Tuning a minibinder against ARL3

The binder covers a surface of ADP-ribosylation factor-like protein 3 (ARL3) made of an exposed beta-strand edge, the loops around it and a neighbouring helical patch rich in aromatic residues. All the structures and outcomes here come from computational prediction, and none has been tested in the lab.

The target sequence is: MGLLALLRKLRASSEQELRILLLGLDNAGKTTLLKHLANEDVTHITPTQGFNIKSVQSSGFKLNVWDIGGQRKIRPYWRNYFENTDVLIYVIDSSDRKRFDETAEELSELLNEEKLDGVPLLVFANKQDLLGAATPSELALGLALQTIKDRGWQIQACCACSGEGVQDGMNWICQTIKKK

The starting binder, 93 residues long, is: DPPLRVTRIEAEVLEVDVEDGVLVAAVRLTFDDGGDLNMEWNIFVEVSPGTERRLQRAVRRFRRAAAALKRLLRRTPDAPVLVAEALRLFDRV

In silico complex, binder last:
């Protein structure tokens, strides 16, 4: 059962559109993850590779993908886009250690956004299949996730290319949304 | 720093797939510093006898939003205004 099927099942018990933000630095694997979630062949890449914002809309949900590392000058103008978000998914390239400080800073800024206050956070520690990838525990410590008290959070190891770990992260989201 | 200015808006319907119930559409805002903002919408509708009609309606909404954004560019090139309006207009497609 794919993510869209799970989200539609949750939609059947709700009158509101489910809004999901999928964020992370460029090259974290957001587009590959999005294609798995949309049940598309991951080998088919659109001509707009390097896309800054990608939205998947279906009856009952909206999944928005934002490449936040490349849009510093326009960040002040995107806050209204965060309104009414139900779940925040943040994707990290676990093997790109040079950018860990950058991604930690970006995530910290996101979590301080008033329009995202209280929104559950799922962190995908992506690219766990690569040599030298940081473990989920190592990333959680570096991101200071253990200090988060104002929202539900989870970190999930995954490989977006193979789909490994993606279902587990989605199960956590479904469980978290049901409790609301 | 002064706000970026938009120099060009490009809008395109990339794919309409009635069999799979998919519309793919994109908008590019080009800024005066040579950078851009690329937005792509992948709209999935439930596959049913009404799928083609729903996709055609989504295409019409996208084209109307793009035209409105291009009309706004003729009145102001300010990136904050145009980005906010683009996000608002296309959130509803």
């Amino acid at each position: 059962m794919g993510l869209l099927a799970l989200l539609r099942k949750l939609r059947a018990s709700s009158e509101q559109e489910l809004r999901i933000l999928l964020l992370g630095l460029d090259n974290a694997g957001k587009t590959t993850l999005l294609k798995h979630l949309a049940n598309e062949d991951v080998t088919h890449i659109t001509p707009t590779q390097g896309f800054n914002i990608k939205s998947v809309q279906s009856s009952g949900f909206k999944l928005n993908v934002w490449d936040i590392g490349g849009q510093r000058k326009i960040r002040p103008y995107w806050r209204n886009y965060f309104e009414n978000t139900d779940v925040l998914i943040y994707v990290i390239d676990s093997s790109d250690r040079k950018r860990f400080d950058e991604t930690a800073e970006e995530l910290s800024e996101l979590l301080n956004e008033e329009k995202l206050d209280g929104v559950p956070l799922l962190v995908f520690a992506n690219k766990q299949d690569l040599l030298g990838a940081a473990t989920p525990s190592e990333l959680a410590l570096g991101l200071a996730l253990q200090t988060i008290k104002d929202r539900g959070w989870q970190i999930q190891a995954c490989c977006a290319c193979s789909g490994e770990g993606v279902q587990d992260g989605m199960n956590w989201i479904c469980q978290t949304i049901k409790k609301k | 720093d002064p706000p970026l200015r938009v120099t060009r808006i490009e809008a395109e319907v990339l794919e309409v797939d009635v069999e799979d119930g998919v519309l793919v559409a994109a908008v590019r805002l080009t800024f005066d510093d040579g950078g851009d903002l690329n937005m792509e919408w992948n709209i999935f509708v439930e596959v049913s006898p009404g799928t083609e009609r729903r996709l055609q309606r989504a295409v019409r909404r996208f084209r109307r939003a793009a035209a409105a954004l291009k009309r706004l560019l003729r009145r102001t090139p300010d990136a904050p205004v145009l980005v906010a309006e683009a996000l608002r207009l296309f959130d509803r497609v």

The binder's third strand lies along target residues F51 to Q57, pairing backbone to backbone, while its second helix rests against target Y77, W78 and Y81. Each mutant is compared with the baseline, meaning the best design so far.

R5L ranks lower than the starting design, and no reliable binding pose emerges. Binder R5 sits in a loop near the N-terminus and has no consistent contact with the target, so the contacts do not explain the loss.

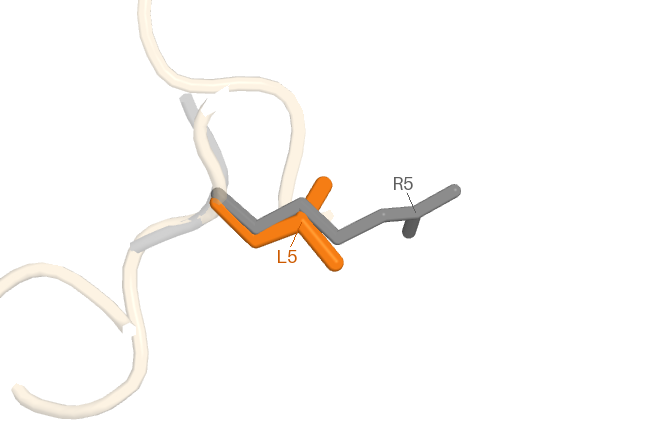
R5L is laid onto the earlier pose with no target residue near enough to draw; in the close-ups, old side chains are gray, new ones orange and target residues blue. Dashes in these pictures mark polar contacts in a single prediction; the text counts only contacts that most of the models share.

With D91S, predicted affinity falls and the placement of the binder becomes uncertain. D91, in the binder's second helix, forms salt bridges with target R19 and K62, and its backbone hydrogen bonds to K62. Serine is polar but uncharged, so it probably makes a poor partner for this basic patch.

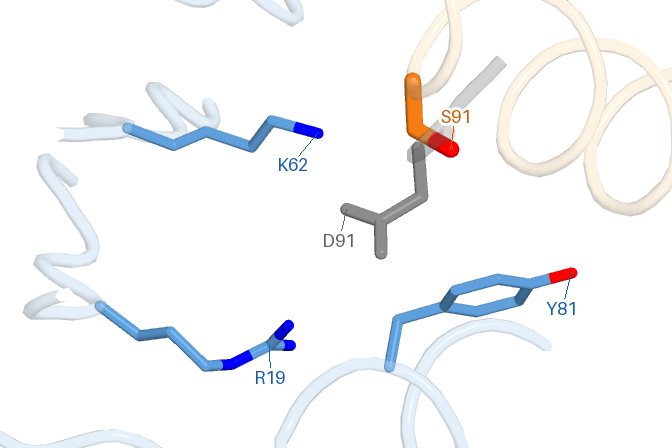
D91S is shown with target R19, K62 and Y81.

N38V ranks lower, without a dependable pose. Binder N38 belongs to the pairing strand, where it lies against target F51 and makes backbone hydrogen bonds with N52 and I53. Valine usually suits a strand, but its branched, nonpolar side chain may fit this spot less well than an amide.

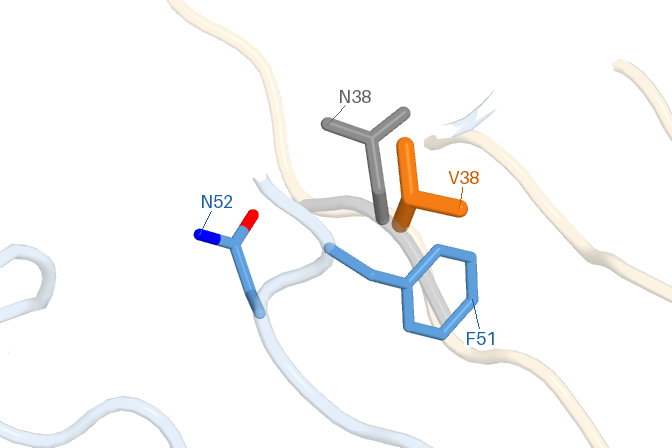
N38V is laid onto the earlier pose beside target F51 and N52.

N38T also lowers predicted affinity and leaves the pose unresolved. Threonine offers a hydroxyl, so polarity alone is not enough next to target F51 and N52. Both replacements branch close to the backbone and lack the amide, which suggests that asparagine's shape or hydrogen-bonding reach matters.

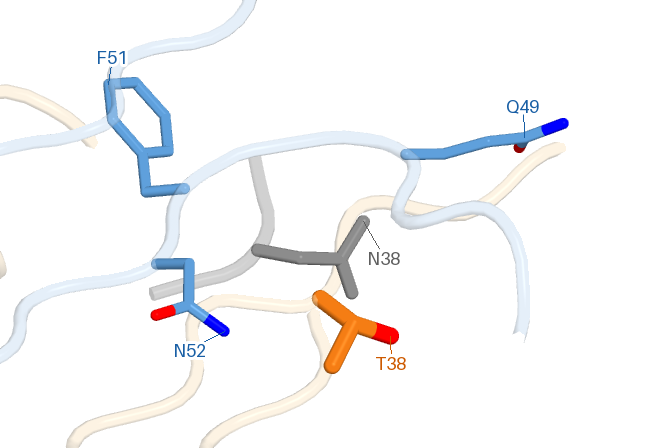
N38T appears with target Q49, F51 and N52.

E40A ranks below the baseline, and the binder finds no convincing position. Binder E40, in the middle of the pairing strand, has backbone bonds to target I53 and S55, while its side chain touches F51 and forms a salt bridge with K54. Alanine could keep the backbone bonds, so the missing side chain is the likely cost.

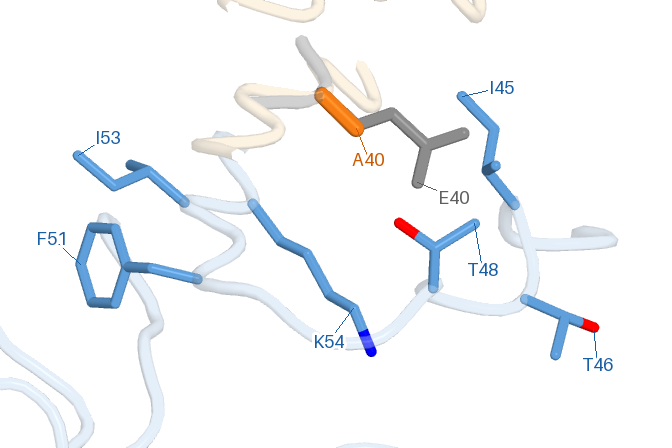
E40A is shown among target I45, T46, T48, F51, I53 and K54.

F44Y raises predicted affinity and becomes the baseline. At the end of the pairing strand, binder F44 touches target A38, V56 and S58. The tyrosine lies against target V42 and V56 and keeps the backbone bond to Q57. Elsewhere, binder N38 gains packing with target N52, while binder L37, M39 and L87 lose contact with target I74, I53 and W78, respectively. A ring with a polar tip may suit the border between strand and loop, though the hydroxyl has no clear partner in this structure.

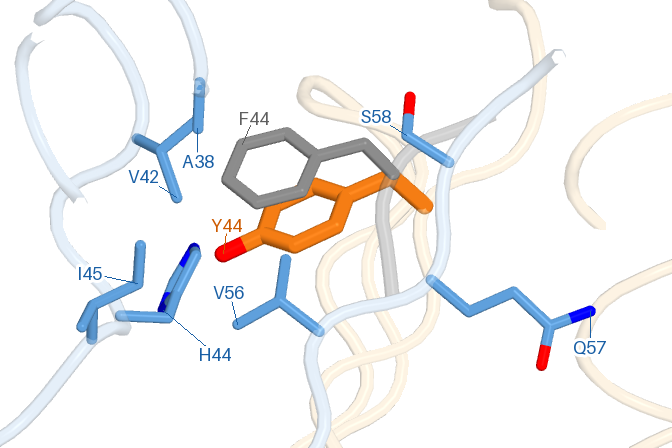
F44Y is shown with target A38, V42, H44, I45, V56, Q57 and S58.

D91Y ranks far lower, with no trustworthy pose. In the new baseline, binder D91 still forms its salt bridge with target K62. Tyrosine cannot supply that charge, which probably accounts for part of the drop.

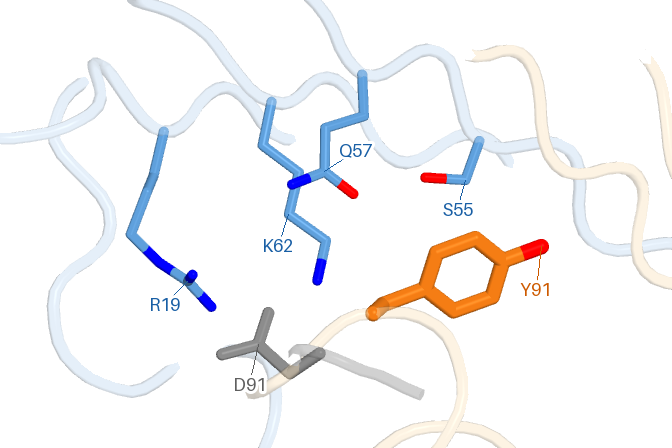
D91Y appears beside target R19, S55, Q57 and K62.

Predicted affinity falls with L37A. Binder L37, on the pairing strand, nestles against target F51 and I53, whereas alanine reaches only F51. The binder shifts: its D36 picks up hydrogen bonds to target T48 and F51, but its D33 loses the salt bridge to target K73, and its L14 replaces D17 and V22 against target H44. Leucine's hydrophobic bulk seems to help hold the strand in place.

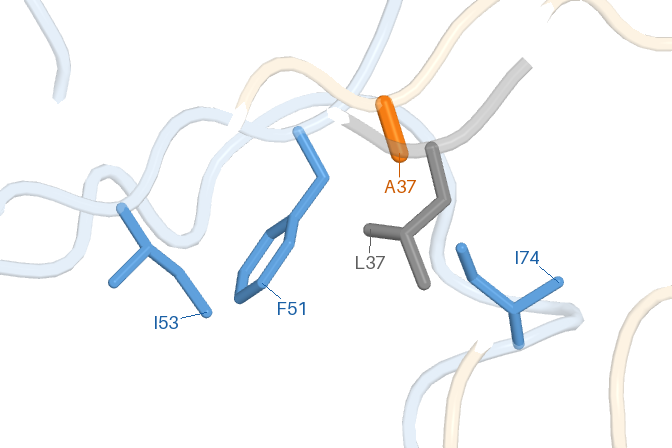
L37A is shown with target F51, I53 and I74.

D91P ranks lower too. The salt bridge to target K62 gives way to a backbone hydrogen bond with target Q57. Binder D36, N38 and Y44 gain contacts with target F51, T48 and E40, respectively, while binder D17 and V22 leave target H44. These gains apparently do not repay the lost charge, and proline may also disturb the end of the helix.

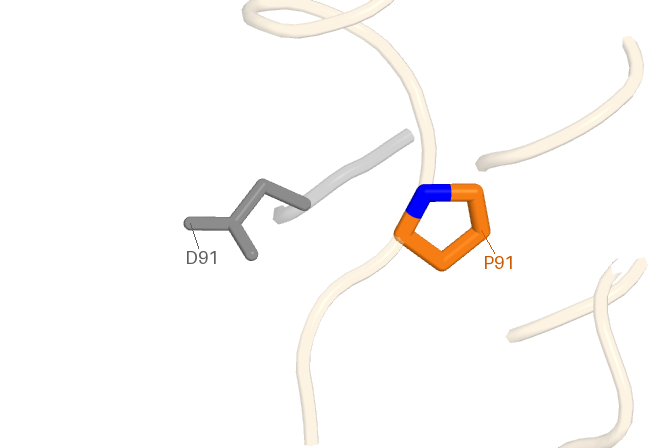
D91P is shown with the old binder laid onto the new pose and no target residue close enough to draw.

V83P brings a steep fall in predicted affinity, and the pose can no longer be trusted. Binder V83 lies within the second helix, against target Y77. Proline lacks the backbone NH that a helix needs, so it likely distorts the segment facing the target's aromatic patch.

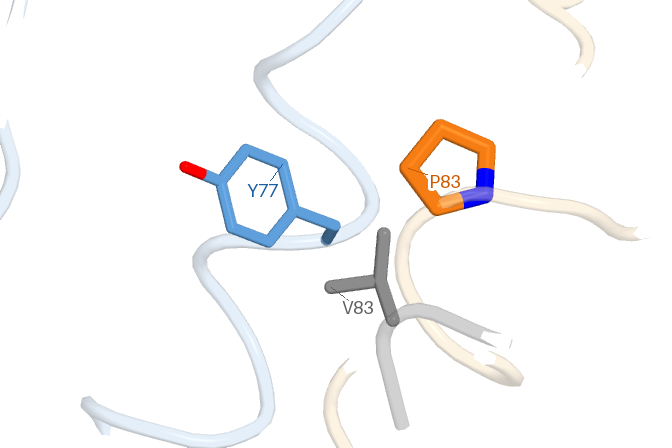
V83P appears next to target Y77.

D91W ranks lower than the baseline. Tryptophan gives up the salt bridge to target K62, although its backbone bonds to that residue and its ring lies against target N64, W66 and Y81. Binder L37, M39 and L87 regain their earlier packing, while N38 and A79 lose theirs with target N52 and Y77. Small, rigid and aromatic replacements have all fallen short here, which points to the negative charge as the useful feature.

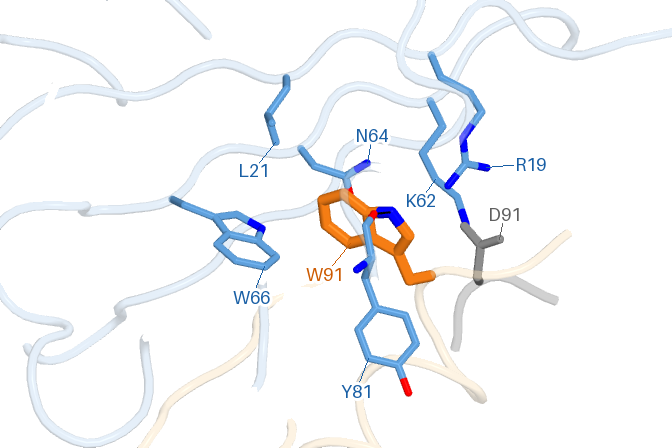
D91W is shown with the old binder laid onto the new pose, near target R19, L21, K62, N64, W66 and Y81.

E40Q sends predicted affinity sharply down and yields no credible pose. In this baseline, binder E40 hydrogen bonds to target T46 as well as pairing with K54. Glutamine is nearly the same size but neutral, so, taken with E40A, the result suggests that the charge is what counts. The contacts do not show why glutamine costs so much.

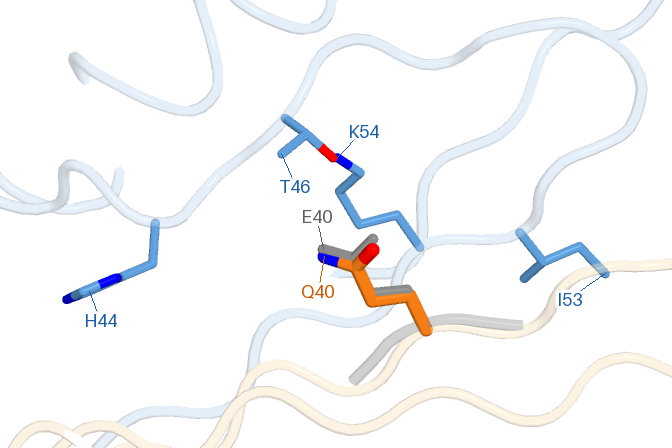
E40Q is laid onto the earlier pose with target H44, T46, I53 and K54.

L87A ranks higher and is carried forward. In the second helix, binder L87 touches target N80 and Y81, and alanine keeps only Y81. Meanwhile binder A26 and N38 gain packing with target F51, and L37 takes over from N38 against target N52, though binder F31 leaves target I74. Leucine may be a little too large here, with a smaller residue letting the binder settle better along the strand.

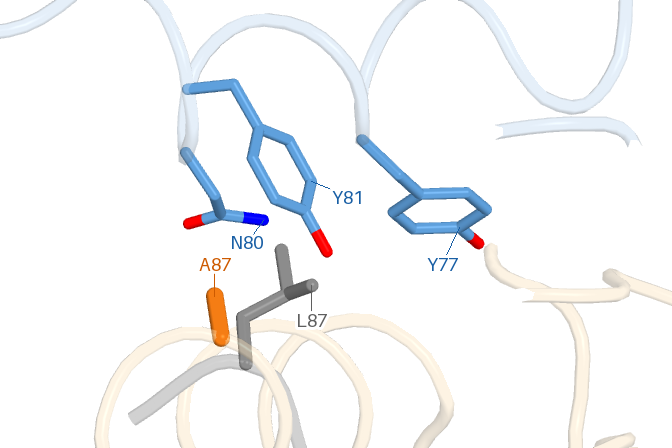
L87A is shown against target Y77, N80 and Y81.

M39V leaves the ranking essentially unchanged, so methionine stays. Binder M39, on the pairing strand, only grazes target F51, I53 and Y81. Valine makes firmer contact with I53, and binder N38 gains a hydrogen bond to the backbone of target G50, but neither brings a clear benefit.

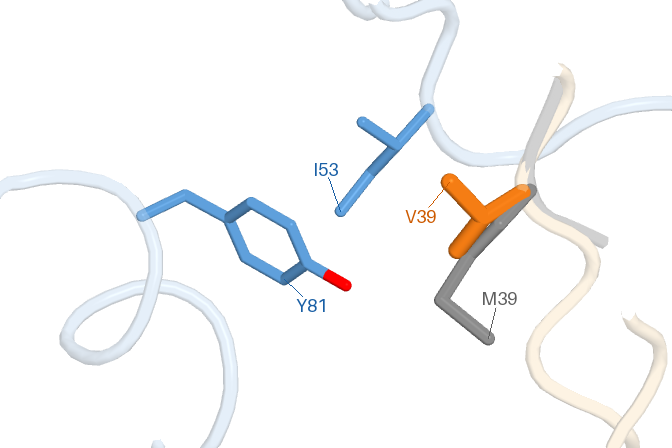
M39V appears with target I53 and Y81.

With A87V, predicted affinity rises, and valine joins the baseline. It keeps the contact with target Y81 and recovers the one with N80. Since valine beats alanine and alanine beats leucine, the site seems to want a compact hydrophobic group that reaches both residues without crowding them.

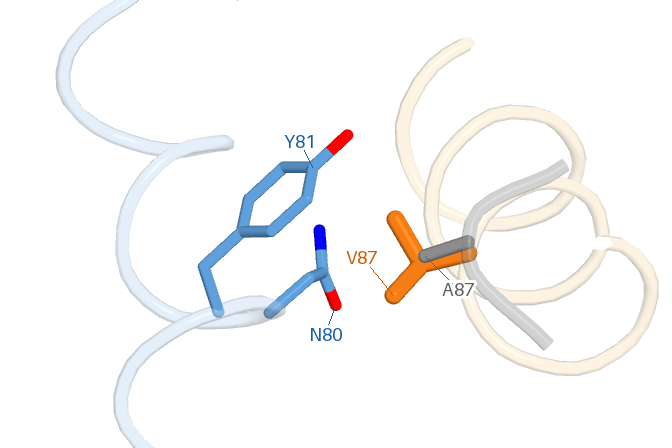
A87V is shown beside target N80 and Y81.

D36A ranks higher and is kept. At the start of the pairing strand, binder D36 merely brushes target N52, whereas A36 makes a backbone hydrogen bond with target F51. Binder R28 and N38 also gain hydrogen bonds to the backbone of target Q49. Removing a charge with no partner plausibly lets this end of the strand close against the target.

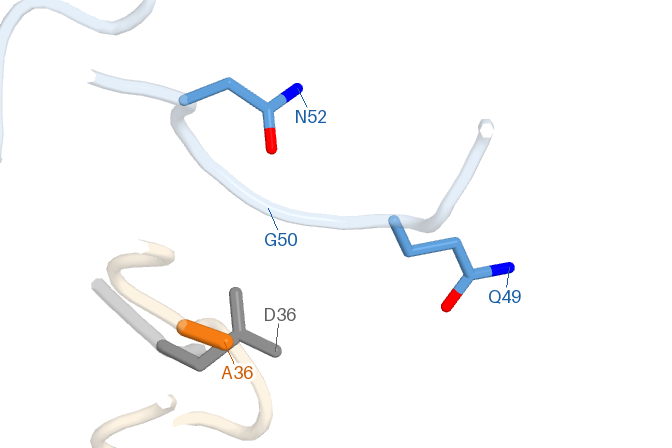
D36A is shown with target Q49, G50 and N52.

E46F makes no real difference to predicted affinity and is not adopted. Neither side chain at this binder loop position holds a lasting contact with the target, so the new ring has little to contribute. Binder Y44 loses its packing with target V42, at no evident cost.

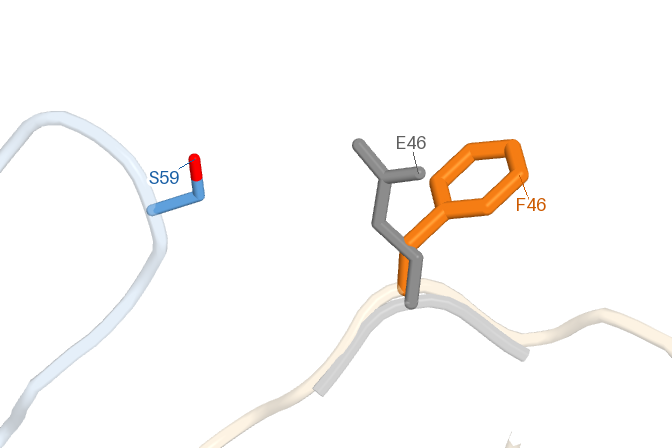
E46F appears near target S59.

Y44F, which restores the original residue, ranks lower. By now binder Y44 lies against target E40, V42, V56 and S58 and hydrogen bonds to the backbone of target D41. Phenylalanine keeps most of that packing and the backbone bond to Q57, but loses V42 and D41. Binder N38 and N42 gain hydrogen bonds to the target strand, while binder D91 loses packing with target K62. The comparison supports a role for the hydroxyl in gripping the target's loop.

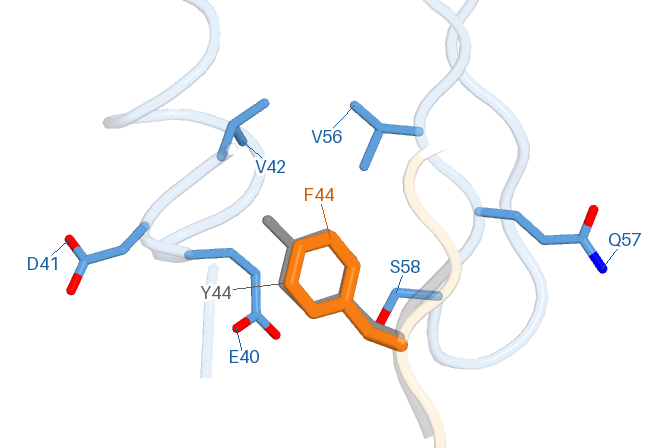
Y44F is shown with target E40, D41, V42, V56, Q57 and S58.

The best design overall carries D36A/F44Y/L87V. It ranks far higher than the start, and its interface is predicted with confidence.

Its sequence is: DPPLRVTRIEAEVLEVDVEDGVLVAAVRLTFDDGGALNMEWNIYVEVSPGTERRLQRAVRRFRRAAAALKRLLRRTPDAPVLVAEAVRLFDRV

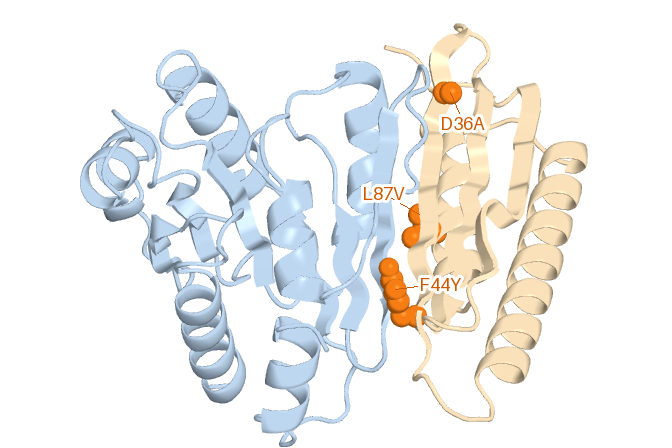
The final complex has the target in pale blue, the binder in pale orange and the side chains that differ from the start as orange spheres.

For this target, the predictions favor a binder strand, here residues 36 to 44, that pairs with the backbone from target F51 to Q57. Along it they favor a small, neutral residue at 36, leucine at 37 against target F51, I53 and I74, asparagine at 38 near target T48 and N52, glutamate at 40 opposite target K54, and tyrosine at 44 reaching the loop at target D41 and V42. On the binder's helix, they favor valines at 83 and 87 against target Y77, N80 and Y81, and aspartate at 91 facing target R19 and K62.

The changes to avoid, by the same predictions, are neutralizing binder E40 or D91, shrinking L37, putting valine or threonine at 38, placing proline in the contact helix and swapping R5 for leucine. Binder positions 39 and 46 look more tolerant, though each has been probed with only one replacement.